Fitting a nanobody to a mycobacterial CdiI protein

A tryptophan on a helix was the landmark of this binding site. Around it lay a mostly polar helical face, an acidic loop and a separate stretch carrying aromatic side chains. The target was a CdiI immunity protein domain-containing protein from Mycobacteriaceae, and the binder was a nanobody of 114 residues. All structures and binding outcomes here were computed, not measured, so read them as predictions.

Target sequence: MTRADDFDNTSWKLRQFFGAYFHEDWSLDANDTEEVVEQYLAENRVSPEQAAKLAARIDQIIATHPESELKRVLFDTWGSYYAATAPETYATWLAEIAARFRQVT

Starting nanobody: QVQLVESGGGLVQAEGSLRLSCLVSGDNFEGYRFGWYRQAPGKQREFVARIQGGPFEYYADSVRGRFTISKDNSKKTLYLQMGSLQPEDTAVYYCRLGLDSVYWGQGTQVTVSS

In silico complex, binder last:
Amino acid sequence: MTRADDFDNTSWKLRQFFGAYFHEDWSLDANDTEEVVEQYLAENRVSPEQAAKLAARIDQIIATHPESELKRVLFDTWGSYYAATAPETYATWLAEIAARFRQVT
Amino acid sequence: QVQLVESGGGLVQAEGSLRLSCLVSGDNFEGYRFGWYRQAPGKQREFVARIQGGPFEYYADSVRGRFTISKDNSKKTLYLQMGSLQPEDTAVYYCRLGLDSVYWGQGTQVTVSS
Repeated sequence: MTRADDFDNTSWKLRQFFGAYFHEDWSLDANDTEEVVEQYLAENRVSPEQAAKLAARIDQIIATHPESELKRVLFDTWGSYYAATAPETYATWLAEIAARFRQVT
Repeated sequence: QVQLVESGGGLVQAEGSLRLSCLVSGDNFEGYRFGWYRQAPGKQREFVARIQGGPFEYYADSVRGRFTISKDNSKKTLYLQMGSLQPEDTAVYYCRLGLDSVYWGQGTQVTVSS
């Protein structure tokens, strides 16, 4: 398995996270982003290694898109229905998720 | 009022296949968000698959390439096609529906023998 295979596999897993957990009716399942992330980690038995890879991929989304594009990118490419409202930005929302993933033990 | 009735579970040999069904009563079946979850003895319930409006399907890593979620709007039925089954797939499988609240079926047992 090469690094290109790891990258594609991580992107697939991240798409499952956003699409399955920040779906159109996500607020029926959780009250906030923290609850969504905890449900995902528990229901998918995410290892520290996998979580670190997911966090790194999120960092790449933040690094490659200006804030003005993030809503569209998250919806079109990643399947997320989350709506950030001021003072929260999509970048700060994503950074919080990545930070939580890096704390998986 | 919404009712979910699962069927199709049973005993199967490793590498075998099963198709689970979840018959849904209620209006607006096409607009609902559906998923399959499973729970093995002594473990937390885990995500298996989700289908939402349109063609979007999502899967747990553990079932990638082996399971397929689908729905038949005319029959108001959600399906989980399970292939290449392994003993670690043994669990009670639950149908889940998202609407004004979350609804669960009572579950169907799948047992995979080696």

Numbering runs sequentially along each chain and does not follow an antibody scheme. In the starting model, the target's Trp12 rested against the binder's Tyr59 and Arg64. The binder's Tyr58, in CDR2, lay across target Arg15, Gln16, Gly19 and Ala20, while framework Phe47 covered target Ala20 and Tyr21. Salt bridges joined binder Arg33 to target Glu24 and Asp25, binder Arg96 to target Asp29, binder Asp61 to target Lys13, and binder Glu46 to target Arg45.

A script chose the substitutions, all of them in the binder. Each variant was built on the leading design at that point, the incumbent, and compared with it.

Variant 1. Leu99Trp/Ser101Phe left the binder's predicted hold on the target about as it was. Both CDR3 residues had only grazed target Leu28, and their aromatic replacements did little more, although Trp99 also brushed target Asp25. The extra bulk apparently found no surface to settle against. The starting design remained the incumbent.

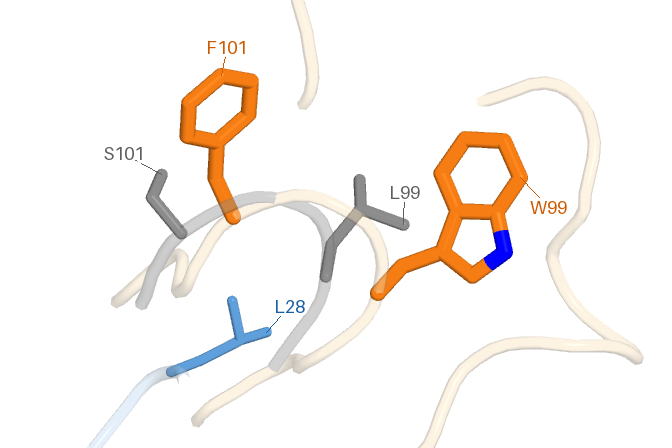
Leu99Trp/Ser101Phe near target Leu28, with old side chains in gray, new ones in orange and the target's residues in blue. These views use one predicted model apiece and draw its polar contacts as dashes; the description keeps to bonds found in a majority of the models.

Variant 2. Built into the incumbent, Gln52Asp/Gly53Arg tightened predicted binding. In CDR2, Gly53 had made no lasting contact, whereas Arg53 formed a salt bridge with target Glu24. Gln52 had skimmed target Gly19, His23, Glu24 and Tyr81, and the shorter Asp52 reached only Tyr81. Elsewhere, the backbone of binder Phe47 gained a hydrogen bond to target Glu43, while binder Arg50 lost its bond to the backbone of target Ala20. A positive charge beside the acidic loop was a plausible benefit, but neither substitution was tested alone. Both were carried forward.

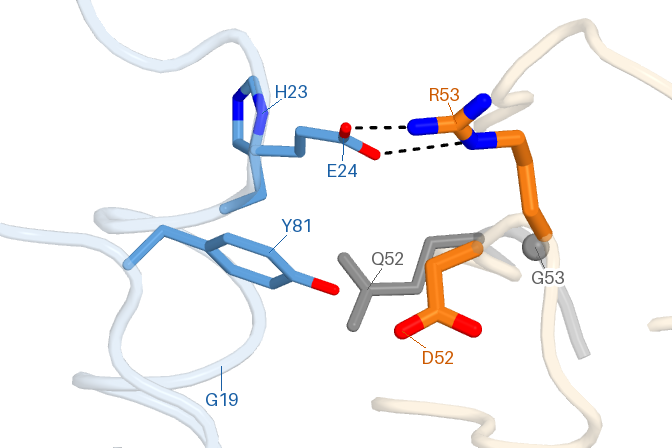
Gln52Asp/Gly53Arg with target Gly19, His23, Glu24 and Tyr81.

Variant 3. For Tyr59Gln, the verdict was a predicted loss. Like the tyrosine, the glutamine at this CDR2 position lay against target Trp12 and hydrogen-bonded through its backbone to target Gln16. The contacts alone therefore did not explain the result, though a flat aromatic ring may suit a tryptophan neighbor better than a flexible amide does. Tyr59 stayed.

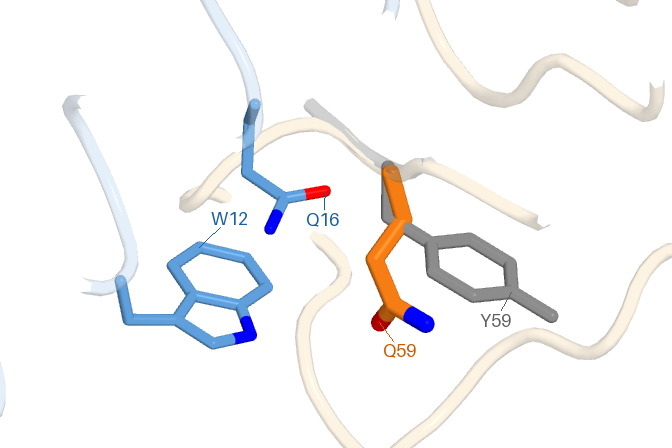
Tyr59Gln beside target Trp12 and Gln16.

Variant 4. The binder bearing Tyr58Phe/Leu99Asn underperformed the incumbent in the predictions. Phe58 kept the tyrosine's contacts with target Arg15, Gln16 and Gly19 and added Ala20. Leu99 had brushed target Asp25, and Asn99 made similarly faint contact with Asp25 and Leu28. The hydrogen bond from binder Phe47 to target Glu43 disappeared. This variant alone could not show which substitution was responsible, and both were dropped.

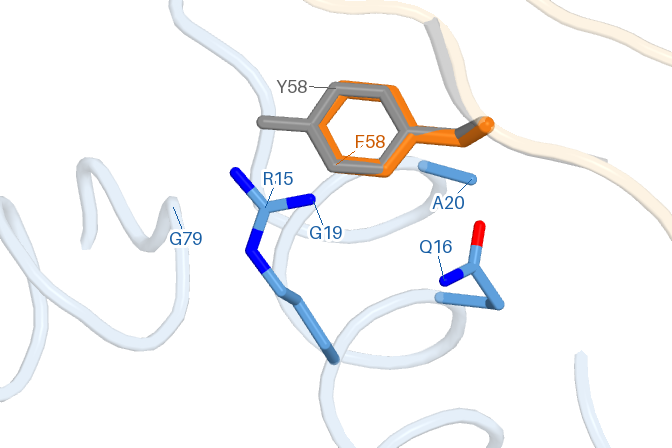
Tyr58Phe with target Arg15, Gln16, Gly19, Ala20 and Gly79.

Variant 5. Arg33Leu left the modeled grip about the same. The CDR1 arginine had formed salt bridges with target Glu24 and Asp25, while leucine simply leaned on Asp25. Binder Glu46 and Phe47 also lost their contacts with target Glu43. Exposed salt bridges can be worth little, since charged groups give up water to form them, and that may have applied here. With no gain, Arg33 was retained.

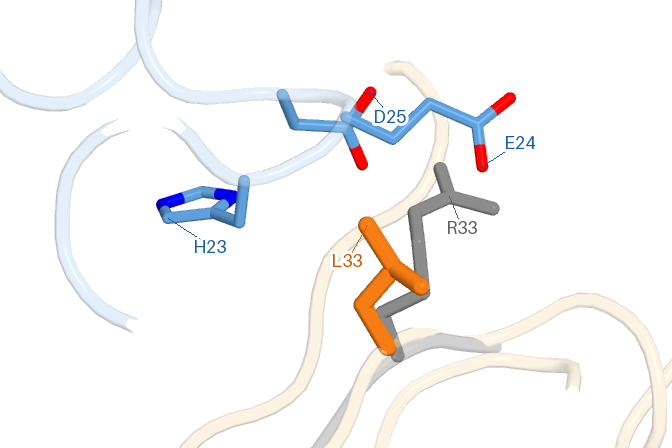
Arg33Leu next to target His23, Glu24 and Asp25.

Variant 6. Introducing Arg53Leu/Tyr58Phe loosened predicted binding. Leu53 only grazed target Glu24, where arginine had made a salt bridge. Phe58 sat on target Gln16, Gly19 and Ala20 but no longer on Arg15, and the bond from binder Phe47 to target Glu43 was lost. Either the missing charge or the altered ring could have contributed, and the incumbent stood.

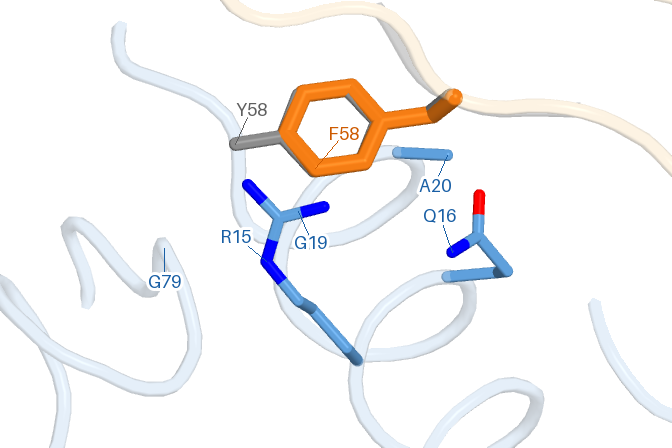
The Tyr58Phe substitution of this pair, near target Arg15, Gln16, Gly19 and Ala20.

Variant 7. Tyr58Phe/Ser101Asn came out as a computed loss. Phe58 again traded target Arg15 for Ala20, and binder Phe47 again lost its bond to target Glu43. In CDR3, Asn101 gave up the serine's slight touch on target Leu28. Neither substitution was kept, and Tyr58Phe had now appeared in three losing pairs.

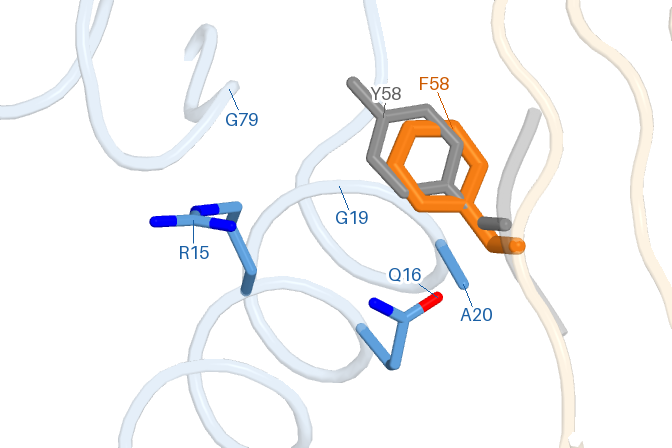
Tyr58Phe against the target helix at Arg15, Gln16, Gly19 and Ala20.

Variant 8. With Tyr58Phe alone, the binder was predicted to fall short of the incumbent. The ring still covered target Arg15, Gln16 and Gly19, plus Ala20, while binder Glu46 and Phe47 lost their contacts with target Glu43. Removing the hydroxyl was thus enough to do harm, but the reason was unclear. That group had shown no hydrogen bond to the target, and variant 5 had shed the same Glu43 contacts without penalty. Tyr58 stayed.

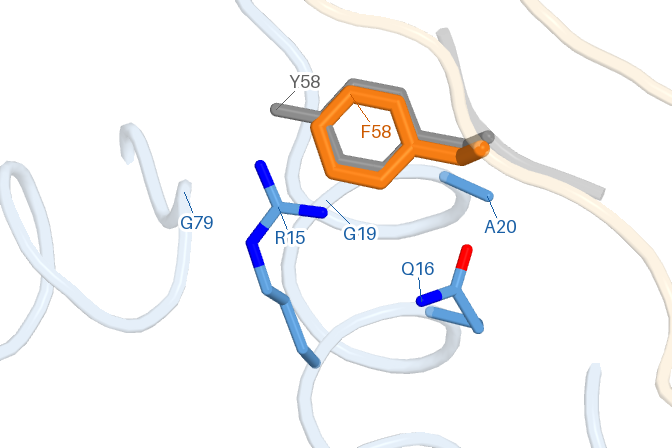
Tyr58Phe on its own, with target Arg15, Gln16, Gly19, Ala20 and Gly79.

Variant 9. Arg33Lys/Arg50Lys left the predicted hold looser. Lys33 kept the salt bridge to target Asp25 but let go of Glu24. In CDR2, Arg50 had rested on target His23 and hydrogen-bonded to it, whereas Lys50 turned to Ala20 and its backbone. Framework contacts rearranged around target Glu43 and Asn44, and binder Tyr58 slipped off target Arg15. Since charge was conserved, arginine's reach or its broad hydrogen-bonding tip probably mattered at one or both positions. The arginines remained.

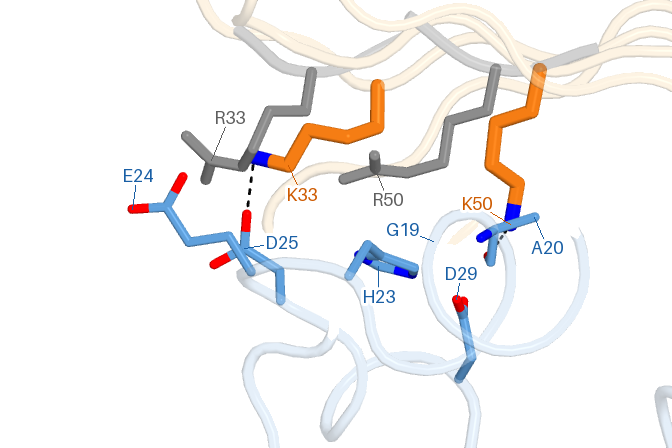
Arg33Lys/Arg50Lys among target Ala20, His23, Glu24 and Asp25.

Variant 10. Placed in the incumbent, Tyr58Phe/Val102Ala weakened modeled binding. Phe58 held on to target Gly19 only, and the small Ala102 in CDR3 lost the valine's contact with target Leu28. Binder Arg33 also stopped pressing against target Glu24, and binder Phe47 lost contacts with target Tyr21 and Glu43. Because Tyr58Phe was harmful by itself, the cost of trimming Val102 remained unknown. The pair was discarded.

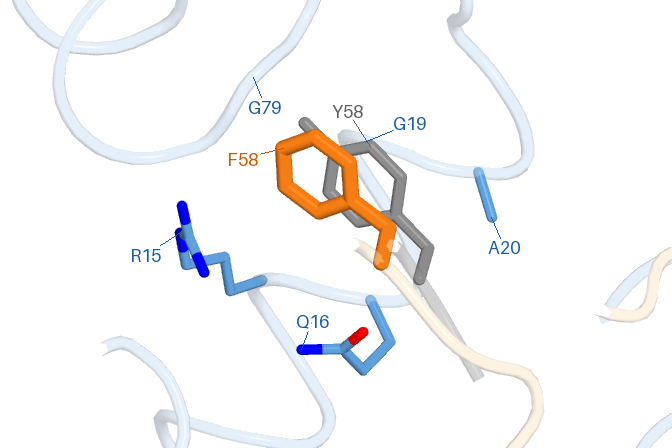
Tyr58Phe near target Gly19, with Arg15, Gln16, Ala20 and Gly79 also drawn.

Variant 11. The verdict on Gly54Arg was a large predicted gain. This CDR2 glycine had had no stable partner on the target. Arginine lay against target Phe75, Gly79 and Tyr81 and hydrogen-bonded to the backbones of Phe75 and Gly79. Binder Arg50 also regained its bond to the backbone of target Ala20. Arginine probably suited this patch because its long side chain can rest on aromatic rings while its tip donates hydrogen bonds to backbone carbonyls. This variant became the incumbent.

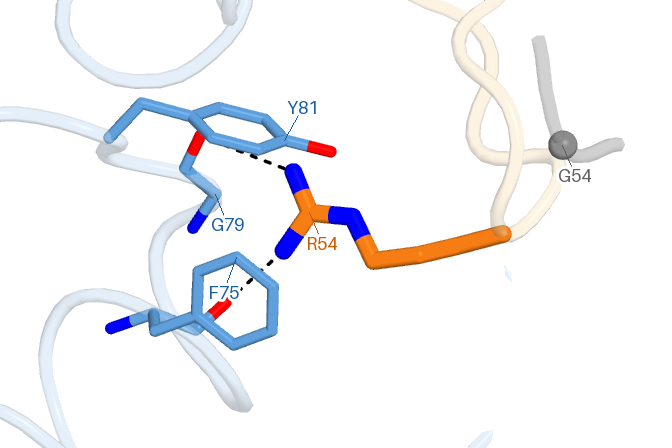
Gly54Arg with target Phe75, Gly79 and Tyr81.

Variant 12. The binder carrying Arg53Tyr/Ser101Tyr was predicted to perform far below the incumbent. Tyr53 gave up the salt bridge with target Glu24 and settled against Tyr81, while Tyr101, like the serine, merely skimmed target Leu28. Binder Arg50 switched its hydrogen bond from target Ala20 to His23, and binder Arg54 and Asp61 lost their bonds to target Gly79 and Asn44, respectively. Position 53 looked the likelier cause, though it was not isolated. Neither substitution was kept.

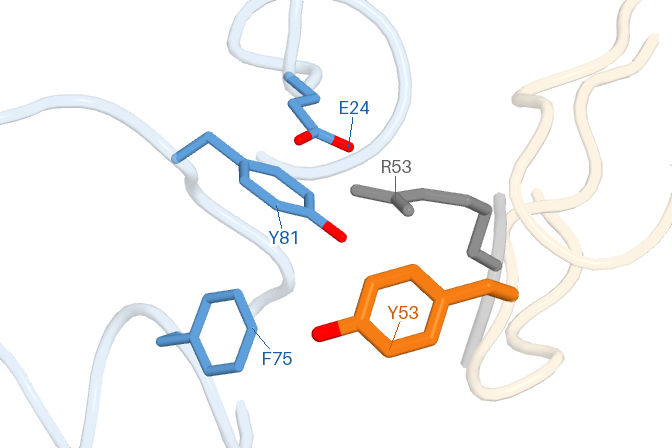
Arg53Tyr among target Glu24, Phe75 and Tyr81.

Variant 13. Asp52Asn made the computed hold far looser. The direct contacts were too faint to explain this: aspartate had brushed target Tyr81, and asparagine brushed Glu24. Nearby, however, binder Arg54 lost its hydrogen bonds to target Phe75 and Gly79, binder Arg33 lost its salt bridge to target Glu24, and binder Arg53 gained one to target Asp25. Position 52 may therefore have acted by influencing how the surrounding arginines sat. Asp52 stayed.

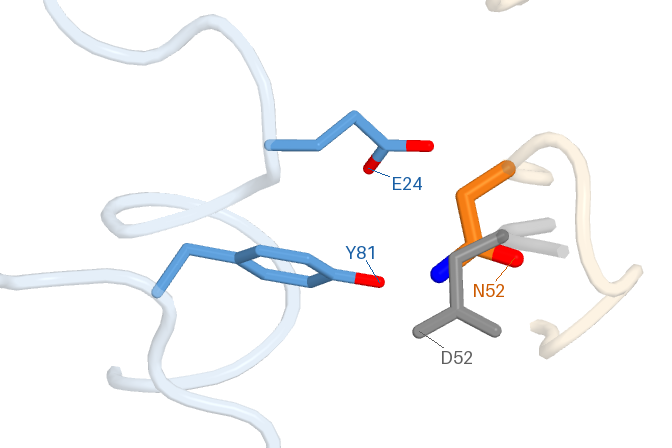
Asp52Asn with target Glu24 and Tyr81.

Variant 14. Added to the incumbent, Arg33Lys/Phe56His reduced predicted binding. Lys33 still lay against target Glu24 but formed no salt bridge with it or with Asp25, which paired with binder Arg96 instead. In CDR2, Phe56 had lightly touched target Arg15 and Asp76, and His56 grazed only Arg15. Binder Arg50 and Arg54 lost their bonds to the backbones of target Ala20 and Gly79, respectively. The blame could not be divided, and both substitutions were dropped.

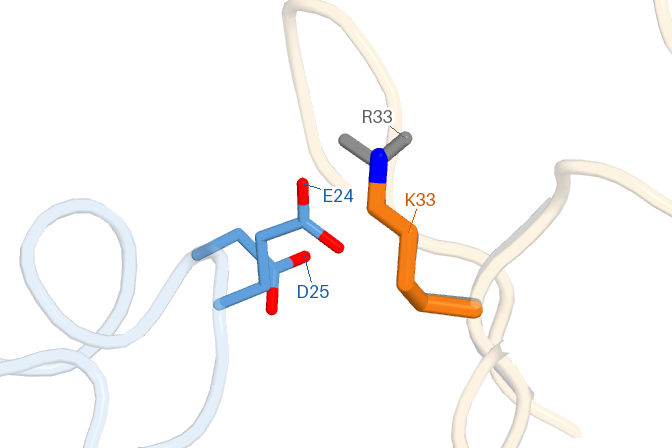
Arg33Lys beside target Glu24 and Asp25.

Variant 15. Tyr58Leu registered as a large predicted loss. Tyrosine had spanned target Arg15, Gln16, Gly19 and Ala20, but the leucine variant could not be placed reliably on the target, so its contacts were unknown. Glycine and alanine leave a shallow patch on a helix, which may fit a flat ring better than a branched side chain. Phenylalanine had also fallen short, suggesting that both ring and hydroxyl counted. The incumbent was unchanged.

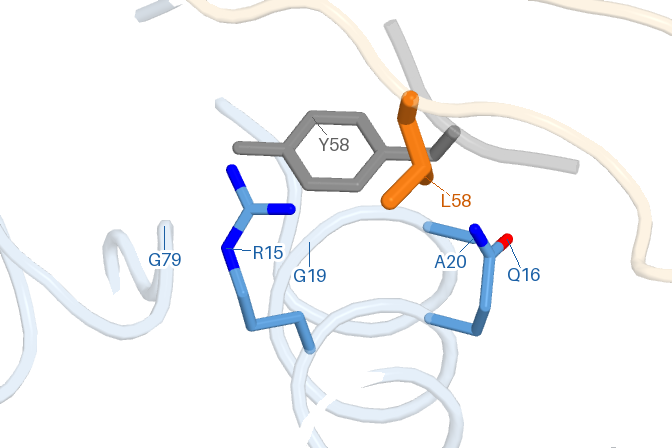
Tyr58Leu with target Arg15, Gln16, Gly19, Ala20 and Gly79.

Variant 16. The binder bearing Asp52Met/Phe56Pro performed much like the incumbent in the predictions. Met52 swapped a faint touch on target Tyr81 for closer contact with His23, while Pro56 lost the light contacts with target Arg15 and Asp76. Among other shifts, binder Arg33 moved from target Glu24 toward Asp25, and binder Glu46 formed a salt bridge with target Arg45. A negative charge at position 52 was evidently not essential, at least alongside Pro56. The pair was not adopted.

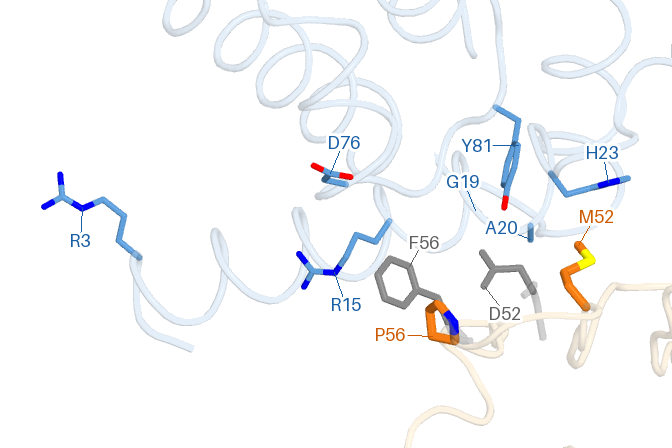
Asp52Met/Phe56Pro near target Arg15, His23, Asp76 and Tyr81.

Variant 17. Pro55Gly/Phe56Trp left the expected grip about where it was. Neither proline nor glycine at CDR2 position 55 engaged the target. Trp56 pressed against target Arg15, Asp76 and Gly79, a fuller fit than phenylalanine's, but binder Arg54 lost its hydrogen bond to Gly79. That loss, or the added flexibility of glycine, may have offset the new packing. The incumbent stood.

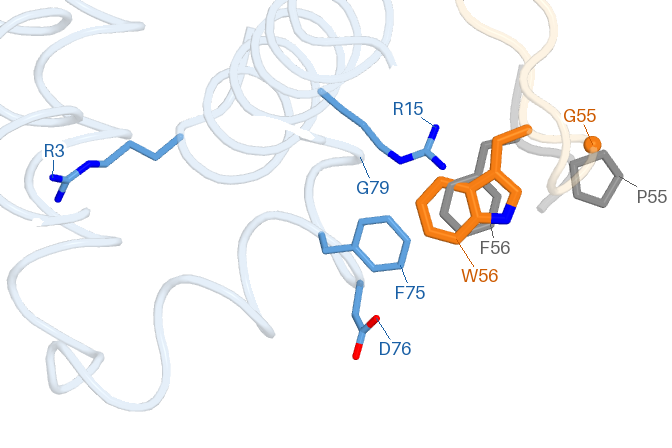
Pro55Gly/Phe56Trp with target Arg15, Phe75, Asp76 and Gly79.

Variant 18. Engineered into the incumbent, Phe56Trp/Gly98Thr tightened predicted binding. Trp56 again lay against target Arg15, Asp76 and Gly79, and this time binder Arg54 kept its hydrogen bonds. In CDR3, Gly98 had only skimmed target Asp25, whereas Thr98 hydrogen-bonded to it and nestled against both Asp25 and Leu28. Threonine's hydroxyl and methyl groups plausibly matched this partly polar, partly greasy spot, although neither substitution was tested alone. Both were kept.

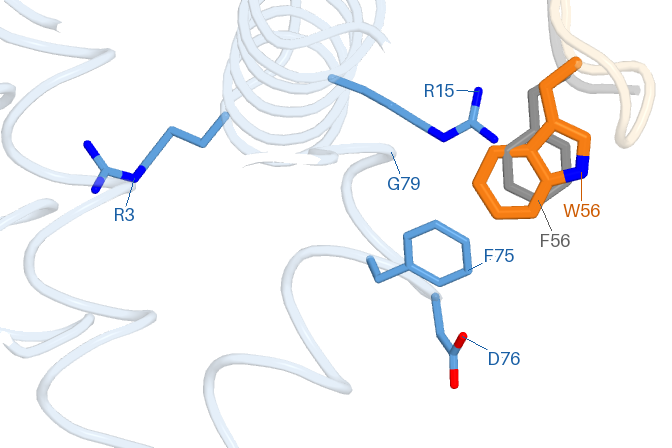
Phe56Trp near target Arg15, Phe75, Asp76 and Gly79.

Variant 18 was the best design overall. It carried Gln52Asp/Gly53Arg/Gly54Arg/Phe56Trp/Gly98Thr, had a confidently modeled interface, and was predicted to bind far better than the starting nanobody.

Final nanobody: QVQLVESGGGLVQAEGSLRLSCLVSGDNFEGYRFGWYRQAPGKQREFVARIDRRPWEYYADSVRGRFTISKDNSKKTLYLQMGSLQPEDTAVYYCRLTLDSVYWGQGTQVTVSS

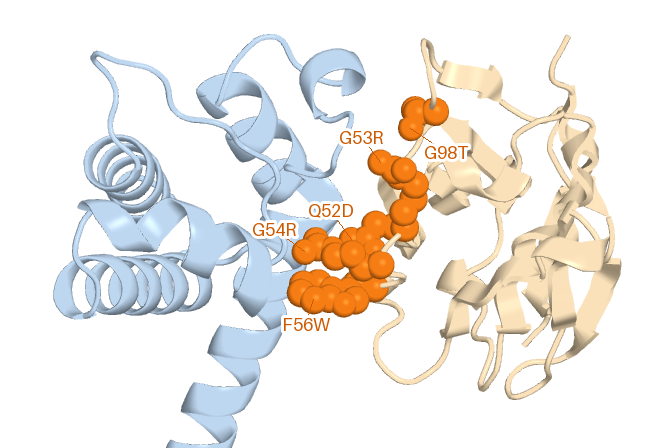
The final complex, with the target in pale blue, the binder in pale orange and the side chains that differ from the start as orange spheres.

So what did this target want? The predictions favored a binder anchored by CDR2, with Tyr58 across the target helix around Gly19 and Tyr59 against target Trp12. They strongly favored arginine at binder position 54, reaching the target backbone at Phe75 and Gly79. With evidence from paired substitutions only, they also favored Arg53 facing target Glu24, a broad tryptophan at 56 against target Arg15 and Asp76, and threonine at 98 beside target Asp25 and Leu28. Every improvement included replacing a loop glycine with a side chain that reached the target. Binder Phe47, Arg50, Asp61, Arg64, Arg96 and Val102 supplied supporting contacts, though their individual worth was not established.

The predictions argued against phenylalanine or leucine at binder position 58, glutamine at 59 and asparagine at 52. They also disfavored the pairs that removed Arg53 or put lysine in place of Arg33 or Arg50, although leucine was tolerated at 33. Aromatic bulk at 99 and 101 brought no predicted benefit. On this surface, even substitutions that looked conservative, such as tyrosine to phenylalanine or aspartate to asparagine, carried a predicted cost.